Researcher: How does a small protein hold on to a mostly helical surface where greasy side chains lie among polar and charged ones? That is the problem posed by this site on 6,7-dimethyl-8-ribityllumazine synthase from Thermus thermophilus.

The target sequence is: MKPKTLSPILTAKGVRLAIAVGRFNERVTKLLLEGALEAYARLGGDPAEVLVAWVPGSFELPLVAKRLAQRPDVDAVVALGAVIRGETPHFEYVAGQAASGLMQAMLQTEKPIVFGVLTTNTPEEAQERAGGKAGNKGAEAVFTAIEMVRLLEAISR

The starting minibinder, 84 residues long, is: METQQQQLLRAIEQLRRLYERIAEENDGEVRERAREMIAELDEFAERTREAGDDPSALLEIILRVWDLWFEFFRWLFEWLQENQ

Computed backbone of the complex, before any changes:
């Protein structure tokens, strides 16, 4: 008798990904983008086919992510940004608007729009989540985006 | 112009409708978990009304709403793999 093994086939093959990424705190967000593209490739996607849109900062992410999700040739969107207390003016407002706006955009378009925005108290904490000791939030966002695409396919059958 | 509080309440309501649909279209454990998410969102809506336009309180709430979203759909993805 064999135990049941959970073996989800998490593949990005056939998933057309778009990424919206904030330029503010670009030192961090470049690392998030690199992690996201690497994760997409490891899952079987072609990073050269990813649509990447740079925006000024995290406040602008909901609009652009919505427009990307509205494209018929996009299956999922990952939104990347870094909002760091002490370096991002109006920290709570910017982070809150990005988080609420991305949630609304996802629910309005009915496509995955994954919140990959770092909201940290220090630059060191952000670095740790952008490829350091705590992993890469951008890579995690891509894994989640692909999971959501496959989940939506499964429940639509 | 929509305030941060109003924007968050709208997001919570839209997400609540999604969980309601999941609960209506499923039974058993999936229905139960969806209903738990609805109860959590009702609590967060009350906290949002109490927070007014306090940006720190509103930020804390929406980050928790995102965390619960990720936890639920990760759980649902795994549940579907085990309960074909």
């Amino acid at each position: 008798m064999k135990p049941k093994t959970l073996s989800p086939i998490l593949t990005a093959k056939g998933v057309r990904l778009a990424i919206a990424v904030g330029r503010f705190n670009e030192r961090v967000t470049k690392l998030l983008l690199e992690g996201a593209l690497e994760a997409y490739a490891r899952l079987g996607g072609d990073p050269a086919e990813v649509l990447v849109a740079w925006v000024p900062g995290s406040f602008e992410l909901p609009l652009v992510a919505k427009r990307l999700a509205q494209r018929p040739d996009v299956d999922a969107v990952v939104a990347l940004g870094a909002v760091i207390r002490g370096e991002t003016p109006h920290f709570e407002y910017v982070a809150g608007q990005a988080a609420s706006g991305l949630m609304q955009a996802m629910l309005q378009t009915e496509k995955p729009i994954v919140f990959g925005v770092l909201t940290t108290n220090t630059p060191e904490e952000a670095q740790e989540r952008a490829g350091g000791k705590a992993g890469n939030k951008g890579a995690e966002a891509v894994f989640t985006a692909i999971e959501m695409v496959r989940l939506l396919e499964a429940i639509s059958r | 112009m929509e305030t941060q509080q109003q924007q968050l309440l709208r997001a919570i309501e839209q997400l609540r409708r999604l969980y309601e649909r999941i609960a209506e279209e499923n039974d058993g454990e999936v229905r139960e978990r969806a209903r738990e998410m609805i109860a959590e969102l009702d609590e967060f809506a009350e906290r949002t009304r109490e927070a007014g336009d306090d940006p720190s309180a509103l930020l804390e709430i929406i980050l928790r709403v995102w965390d619960l979203w990720f936890e639920f759909f990760r759980w649902l993805f795994e549940w579907l793999q085990e309960n074909q």

Modeller: The binder meets the site with its first and third helices. All the structures and outcomes here are model predictions, untested by experiment. Each trial makes one substitution in the parent sequence, the best binder so far.

Researcher: If the binder carries Trp66→Val, does its predicted binding get stronger?

Modeller: No, it weakens sharply. From the third helix, tryptophan lies against the target's Ala99, Leu102, Met103, Met106 and Phe115, and hydrogen-bonds to the Ala99 backbone. Valine reaches only Met103 and Phe115. Neighboring binder residues gain contacts, but these apparently cannot replace the broad ring and its bond.

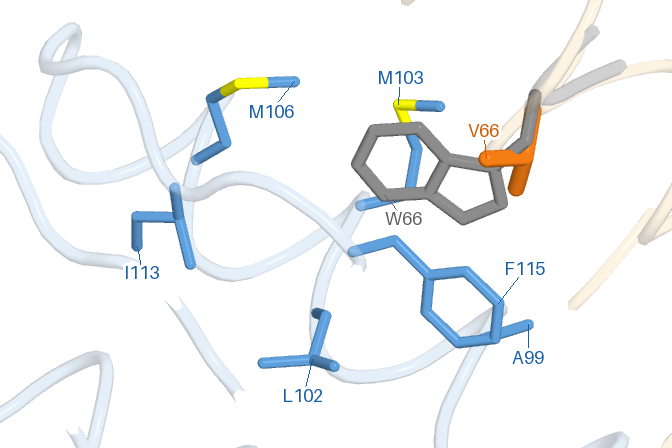
Trp66→Val by the target's Ala99, Leu102, Met103, Met106, Ile113 and Phe115, with the old side chain gray, the new one orange and target residues blue. Dashes in these pictures mark polar contacts in a single prediction; the text counts only contacts that most of the models share.

Researcher: Weaker or stronger in the model: the binder with Leu18→Glu?

Modeller: Weaker. Both side chains only graze the target's Leu107 from the first helix, so the contacts don't explain it. Perhaps a charge is unwelcome beside a greasy residue, or leucine supports the binder's own fold.

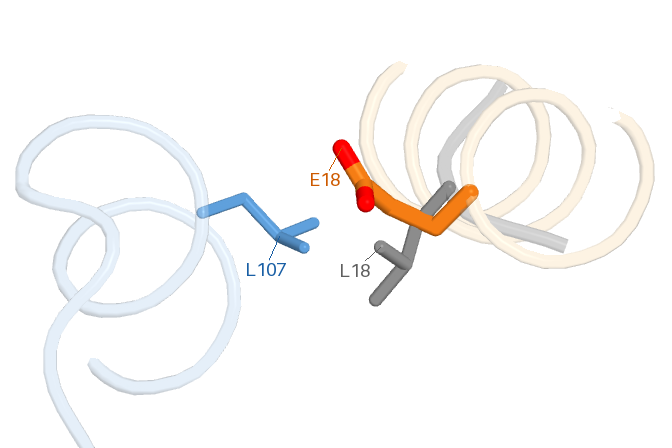
Leu18→Glu near the target's Leu107.

Researcher: Good or bad for predicted binding: Leu59→Glu?

Modeller: Very bad. This third-helix leucine rests on the target's Phe91, Glu92 and Ala95. Glutamate keeps the latter two and adds Gly96, but loses Phe91. Giving up that hydrophobic contact probably hurts, as may placing a negative charge beside Glu92.

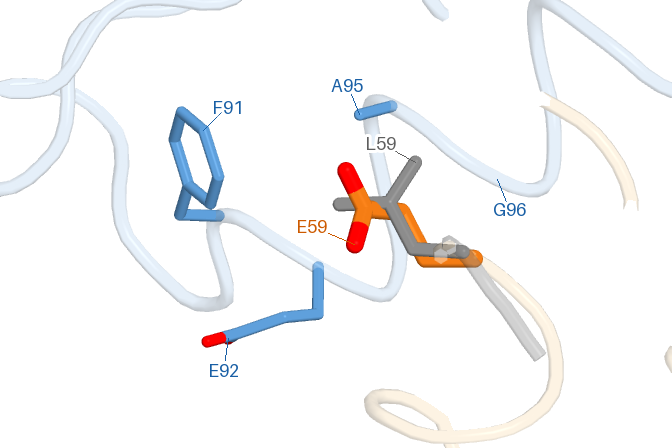
Leu59→Glu by the target's Phe91, Glu92, Ala95 and Gly96.

Researcher: Is the binder expected to bind better or worse after Phe73→Tyr?

Modeller: Worse, apparently. Either ring sits against the target's Met148 and Leu151, though with tyrosine the binder's Phe77 loses Leu151. The added hydroxyl may be poorly satisfied in this nonpolar patch.

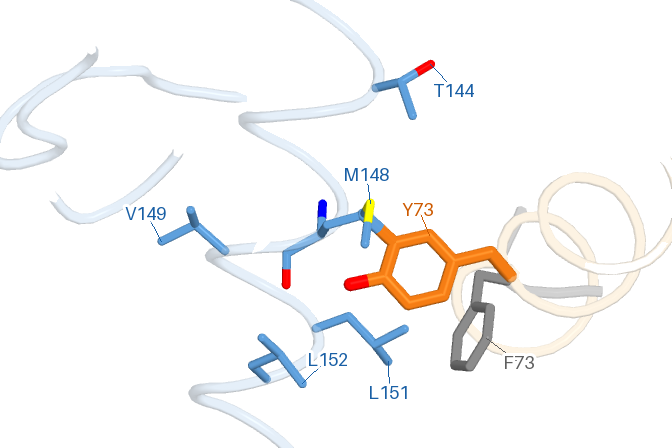
Phe73→Tyr among the target's Thr144, Met148, Val149, Leu151 and Leu152.

Researcher: Is Ile62→Phe an upgrade?

Modeller: No, a predicted downgrade. Both residues contact the target's Ala99 and Ser100. Elsewhere, the binder's Gln7 gains a hydrogen bond to Ser100 and its Leu63 reaches the target's Thr119, so lost contacts are not the explanation. The ring may fit awkwardly where the third helix lies close to the target.

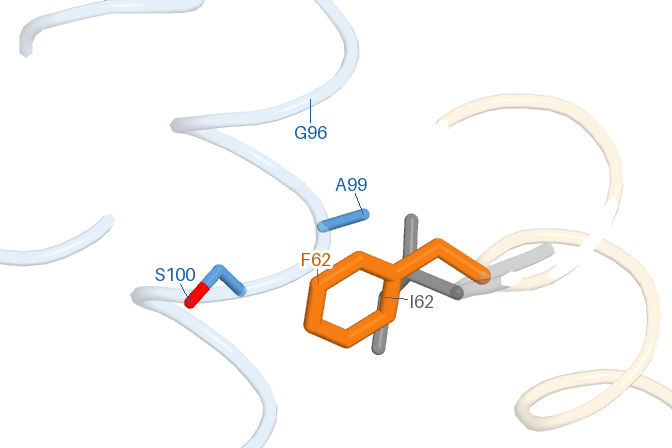
Ile62→Phe opposite the target's Gly96, Ala99 and Ser100.

Researcher: Would Ser56→Thr strengthen binding?

Modeller: No, predicted binding stays about the same. Both small hydroxyl side chains just brush the target's Glu92, so the extra methyl group seems to have little to engage. The parent sequence keeps serine.

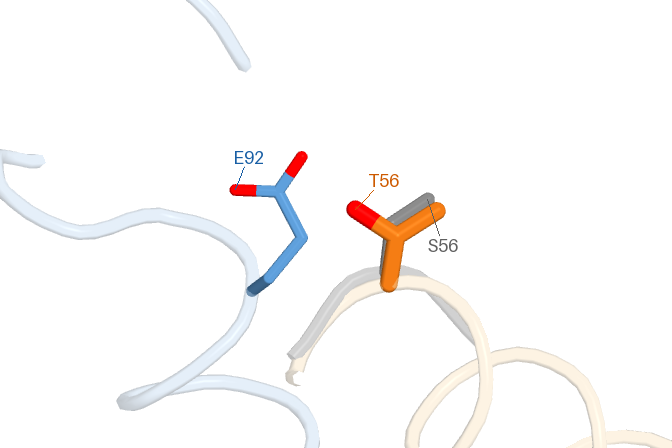
Ser56→Thr near the target's Glu92.

Researcher: Weaker or stronger with Ala11→Ile?

Modeller: Stronger, by prediction. From the first helix, alanine touches only the target's Met103, whereas isoleucine spans Ser100, Met103 and Gln104. The binder's Trp69 also gains Met103, while its Gln4 loses a hydrogen bond to the target's Tyr93 backbone. The larger hydrophobic side chain probably fills space that alanine leaves open. Ile11 joins the parent sequence.

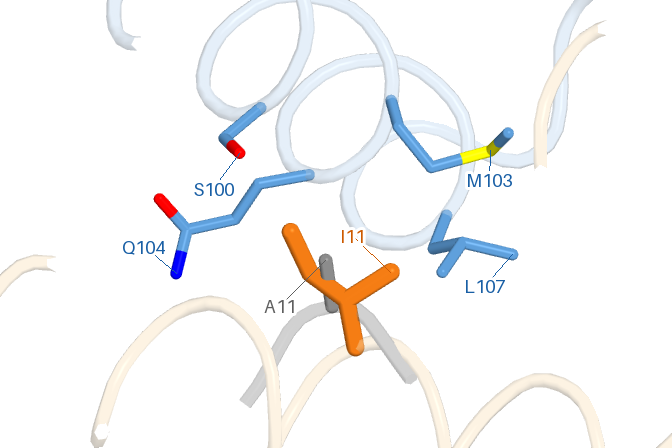
Ala11→Ile by the target's Ser100, Met103, Gln104 and Leu107.

Researcher: With Ile11 in place, is Phe73→Tyr good or bad?

Modeller: Bad for predicted binding. The ring still meets the target's Met148 and Leu151, and this time the binder's Arg74 loses its hydrogen bond to the target's Thr144. The side effects differ between the two backgrounds, which points toward the hydroxyl itself as the shared problem.

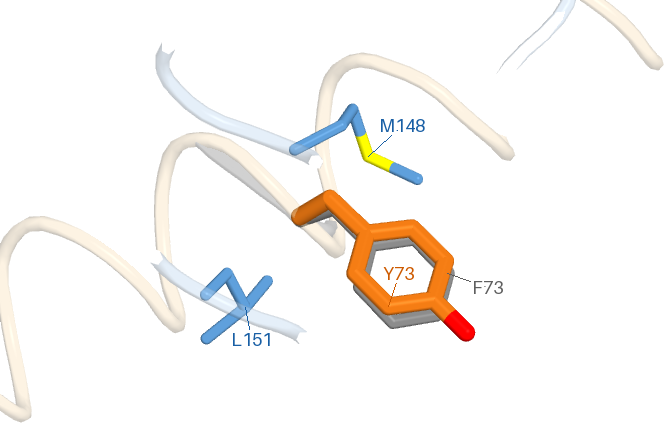
Phe73→Tyr beside the target's Met148 and Leu151.

Researcher: Better or worse after Leu59→Gln?

Modeller: Worse, the model suggests. Like glutamate, glutamine contacts the target's Glu92, Ala95 and Gly96 but lets go of Phe91. Since it is neutral, charge cannot be the whole story at this position. Both results fit a need for hydrophobic contact with Phe91, with charge perhaps adding to glutamate's larger penalty.

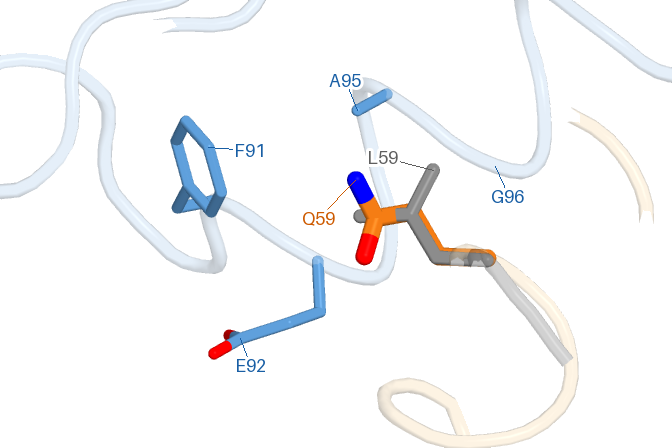
Leu59→Gln by the target's Phe91, Glu92, Ala95 and Gly96.

Researcher: Does Arg21→Lys count as an upgrade?

Modeller: More of a sidegrade in predicted binding. Neither residue makes lasting contact with the target from this spot on the first helix, and the positive charge is preserved. Arginine stays.

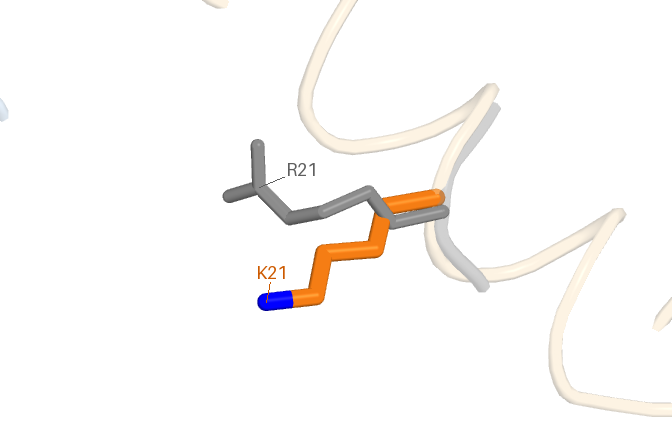
Arg21→Lys, with no target residue close enough to be drawn.

Researcher: If the binder carries Trp66→Ile, does it hold on more tightly?

Modeller: No, it is predicted to weaken. Isoleucine keeps the target's Ala99, Met103 and Phe115, but loses Leu102, Met106 and the backbone hydrogen bond. The binder's Phe70 picks up Met106 and Met148 without rescuing the result. As with valine, being hydrophobic seems insufficient without tryptophan's reach and its ring NH.

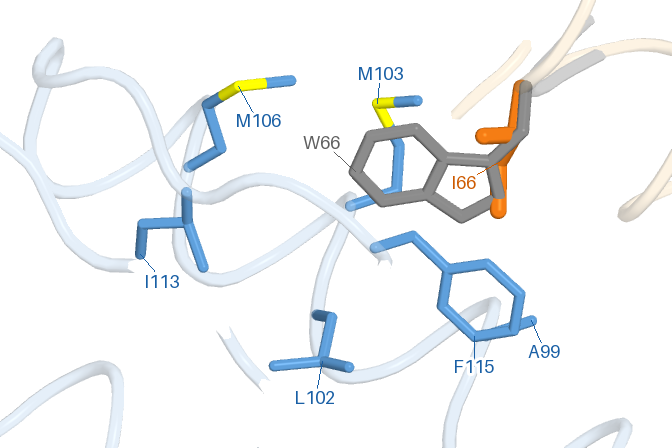
Trp66→Ile by the target's Ala99, Leu102, Met103, Met106, Ile113 and Phe115.

Researcher: Weaker or stronger with Gln7→Leu?

Modeller: Neither, in the prediction. This first-helix glutamine rests on the target's Ser100 and hydrogen-bonds to Gln104, while leucine simply lies against both. The binder's Gln4 also loses its bond to the target's Gln97, and Ile11 loses Gln104. Nonpolar contact may roughly offset these losses. The parent sequence keeps glutamine.

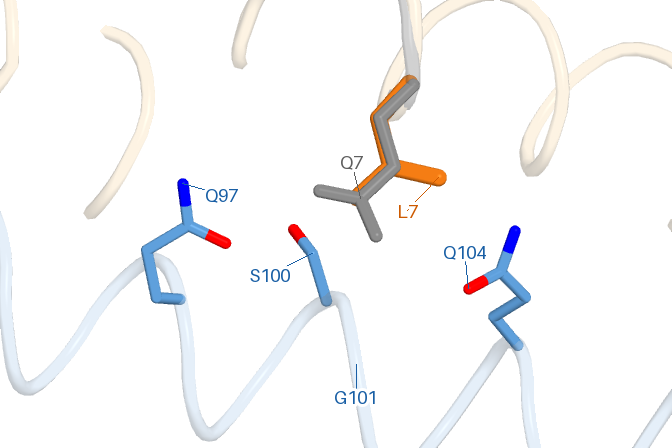
Gln7→Leu by the target's Gln97, Ser100, Gly101 and Gln104.

Researcher: Good or bad for binding: Phe70→Asn?

Modeller: Good, according to the model. This third-helix phenylalanine presses on the target's Val114 and Thr144, whereas asparagine only skims Thr144. The binder's Phe77 meanwhile trades the target's Leu151 for Leu10, in a loop. The contacts don't readily explain the gain, though removing a bulky ring might let the helix settle more comfortably. Asn70 enters the parent sequence.

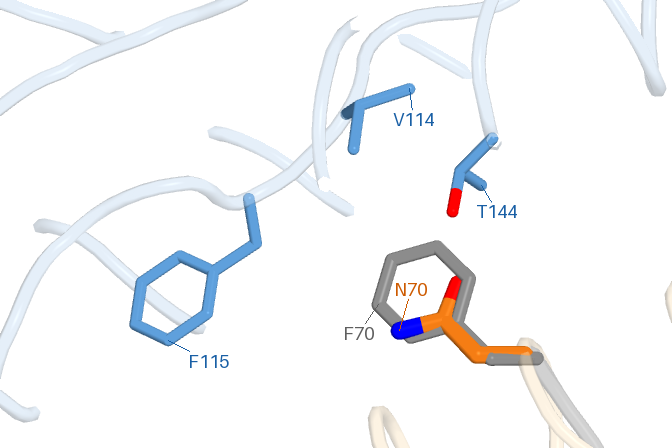
Phe70→Asn near the target's Val114, Phe115 and Thr144.

Researcher: Would the binder do better or worse after Glu2→Thr?

Modeller: Neither, predicted binding should be similar. In the binder's N-terminal loop, glutamate grazes the target's Gln104, and threonine has no regular partner. The binder's Phe77 switches back from Leu10 to Leu151 on the target, which suggests that this exchange matters little by itself. Glutamate stays.

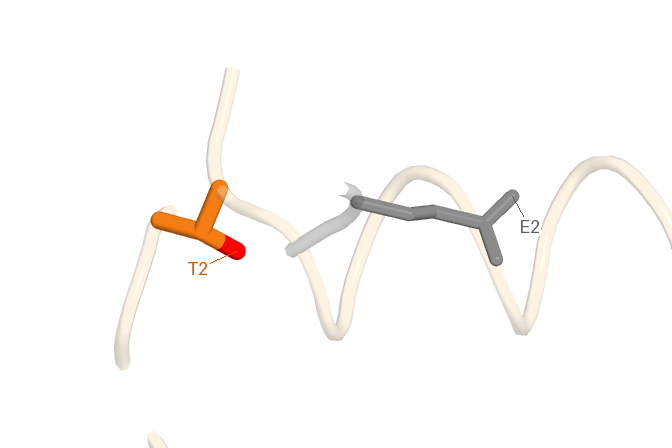
Glu2→Thr, with the old binder laid onto the new pose and no target residue close enough to be drawn.

Researcher: Is Ile62→Leu an upgrade?

Modeller: No, it is modelled as a downgrade. Leucine keeps the target's Ala99 and Ser100 and adds Gly96, and the binder's Ser56 gains a hydrogen bond to the target's Glu92. But in the first helix, Gln4 loses the target's Tyr93 and Gln7 loses its bond to Gln104. With phenylalanine also doing worse, isoleucine's particular shape, branched next to the backbone, seems to suit this spot.

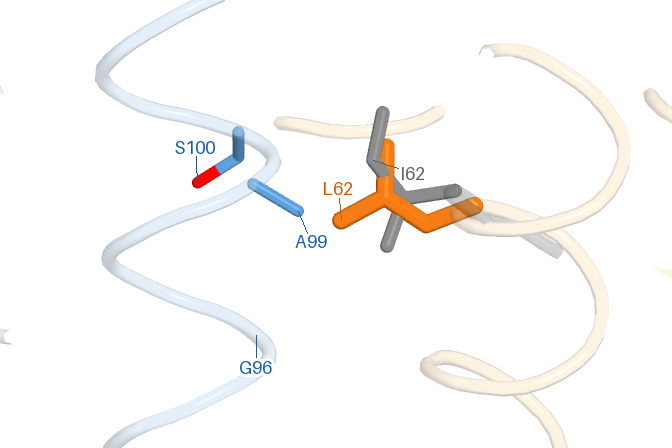
Ile62→Leu opposite the target's Gly96, Ala99 and Ser100.

Researcher: Does Gln14→Asn make binding stronger?

Modeller: No, it is expected to stay about the same. Glutamine leans on the target's Leu107 from the first helix, and the shorter asparagine hardly reaches it. The binder's Gln7 also slips off the target's Ser100. Neither contact appears to carry much weight, and glutamine is retained.

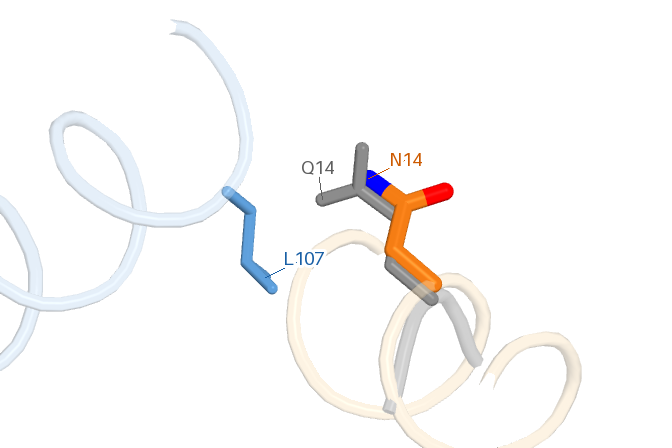
Gln14→Asn near the target's Leu107.

Researcher: Which design comes out best overall?

Modeller: The one with Ala11→Ile and Phe70→Asn. It is predicted to bind better than the starting design, and its interface is modelled with confidence.

Its sequence is: METQQQQLLRIIEQLRRLYERIAEENDGEVRERAREMIAELDEFAERTREAGDDPSALLEIILRVWDLWNEFFRWLFEWLQENQ

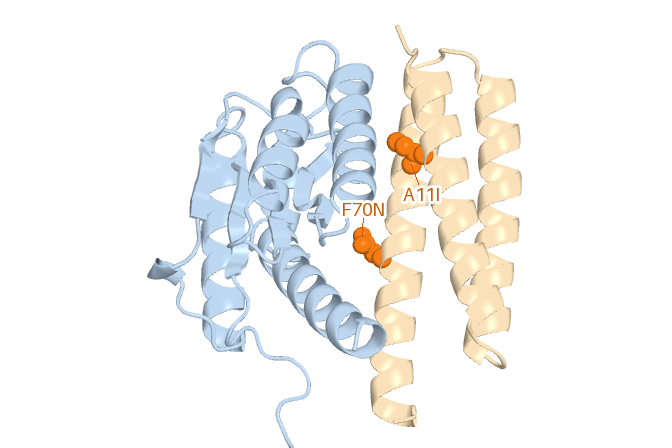
The whole final complex, with the target pale blue, the binder pale orange and the side chains that differ from the start as orange spheres.

Researcher: So what does this target want from a binder?

Modeller: The predictions favor a hydrophobic core with well-matched shapes. On the binder's third helix, Trp66 covers the target's patch around Met103 and Phe115 and bonds to the Ala99 backbone. Leu59 supplies nonpolar contact with Phe91, Ile62 fits against Ala99 and Ser100, and Phe73 offers a plain aromatic ring to Met148 and Leu151. On the first helix, isoleucine is favored over alanine at 11, facing the target's Met103. The binder's Arg74 forms a salt bridge with the target's Glu147, though no trial tests its worth.

The predictions argue against small aliphatic residues at binder position 66, polar ones at 59, a hydroxyl on the ring at 73, leucine or phenylalanine at 62, and glutamate at 18. Positions 2, 7, 14, 21 and 56 tolerate the substitutions tried. More bulk is not favored everywhere: at 70, a small polar asparagine is preferred to phenylalanine, even though it touches less of the target.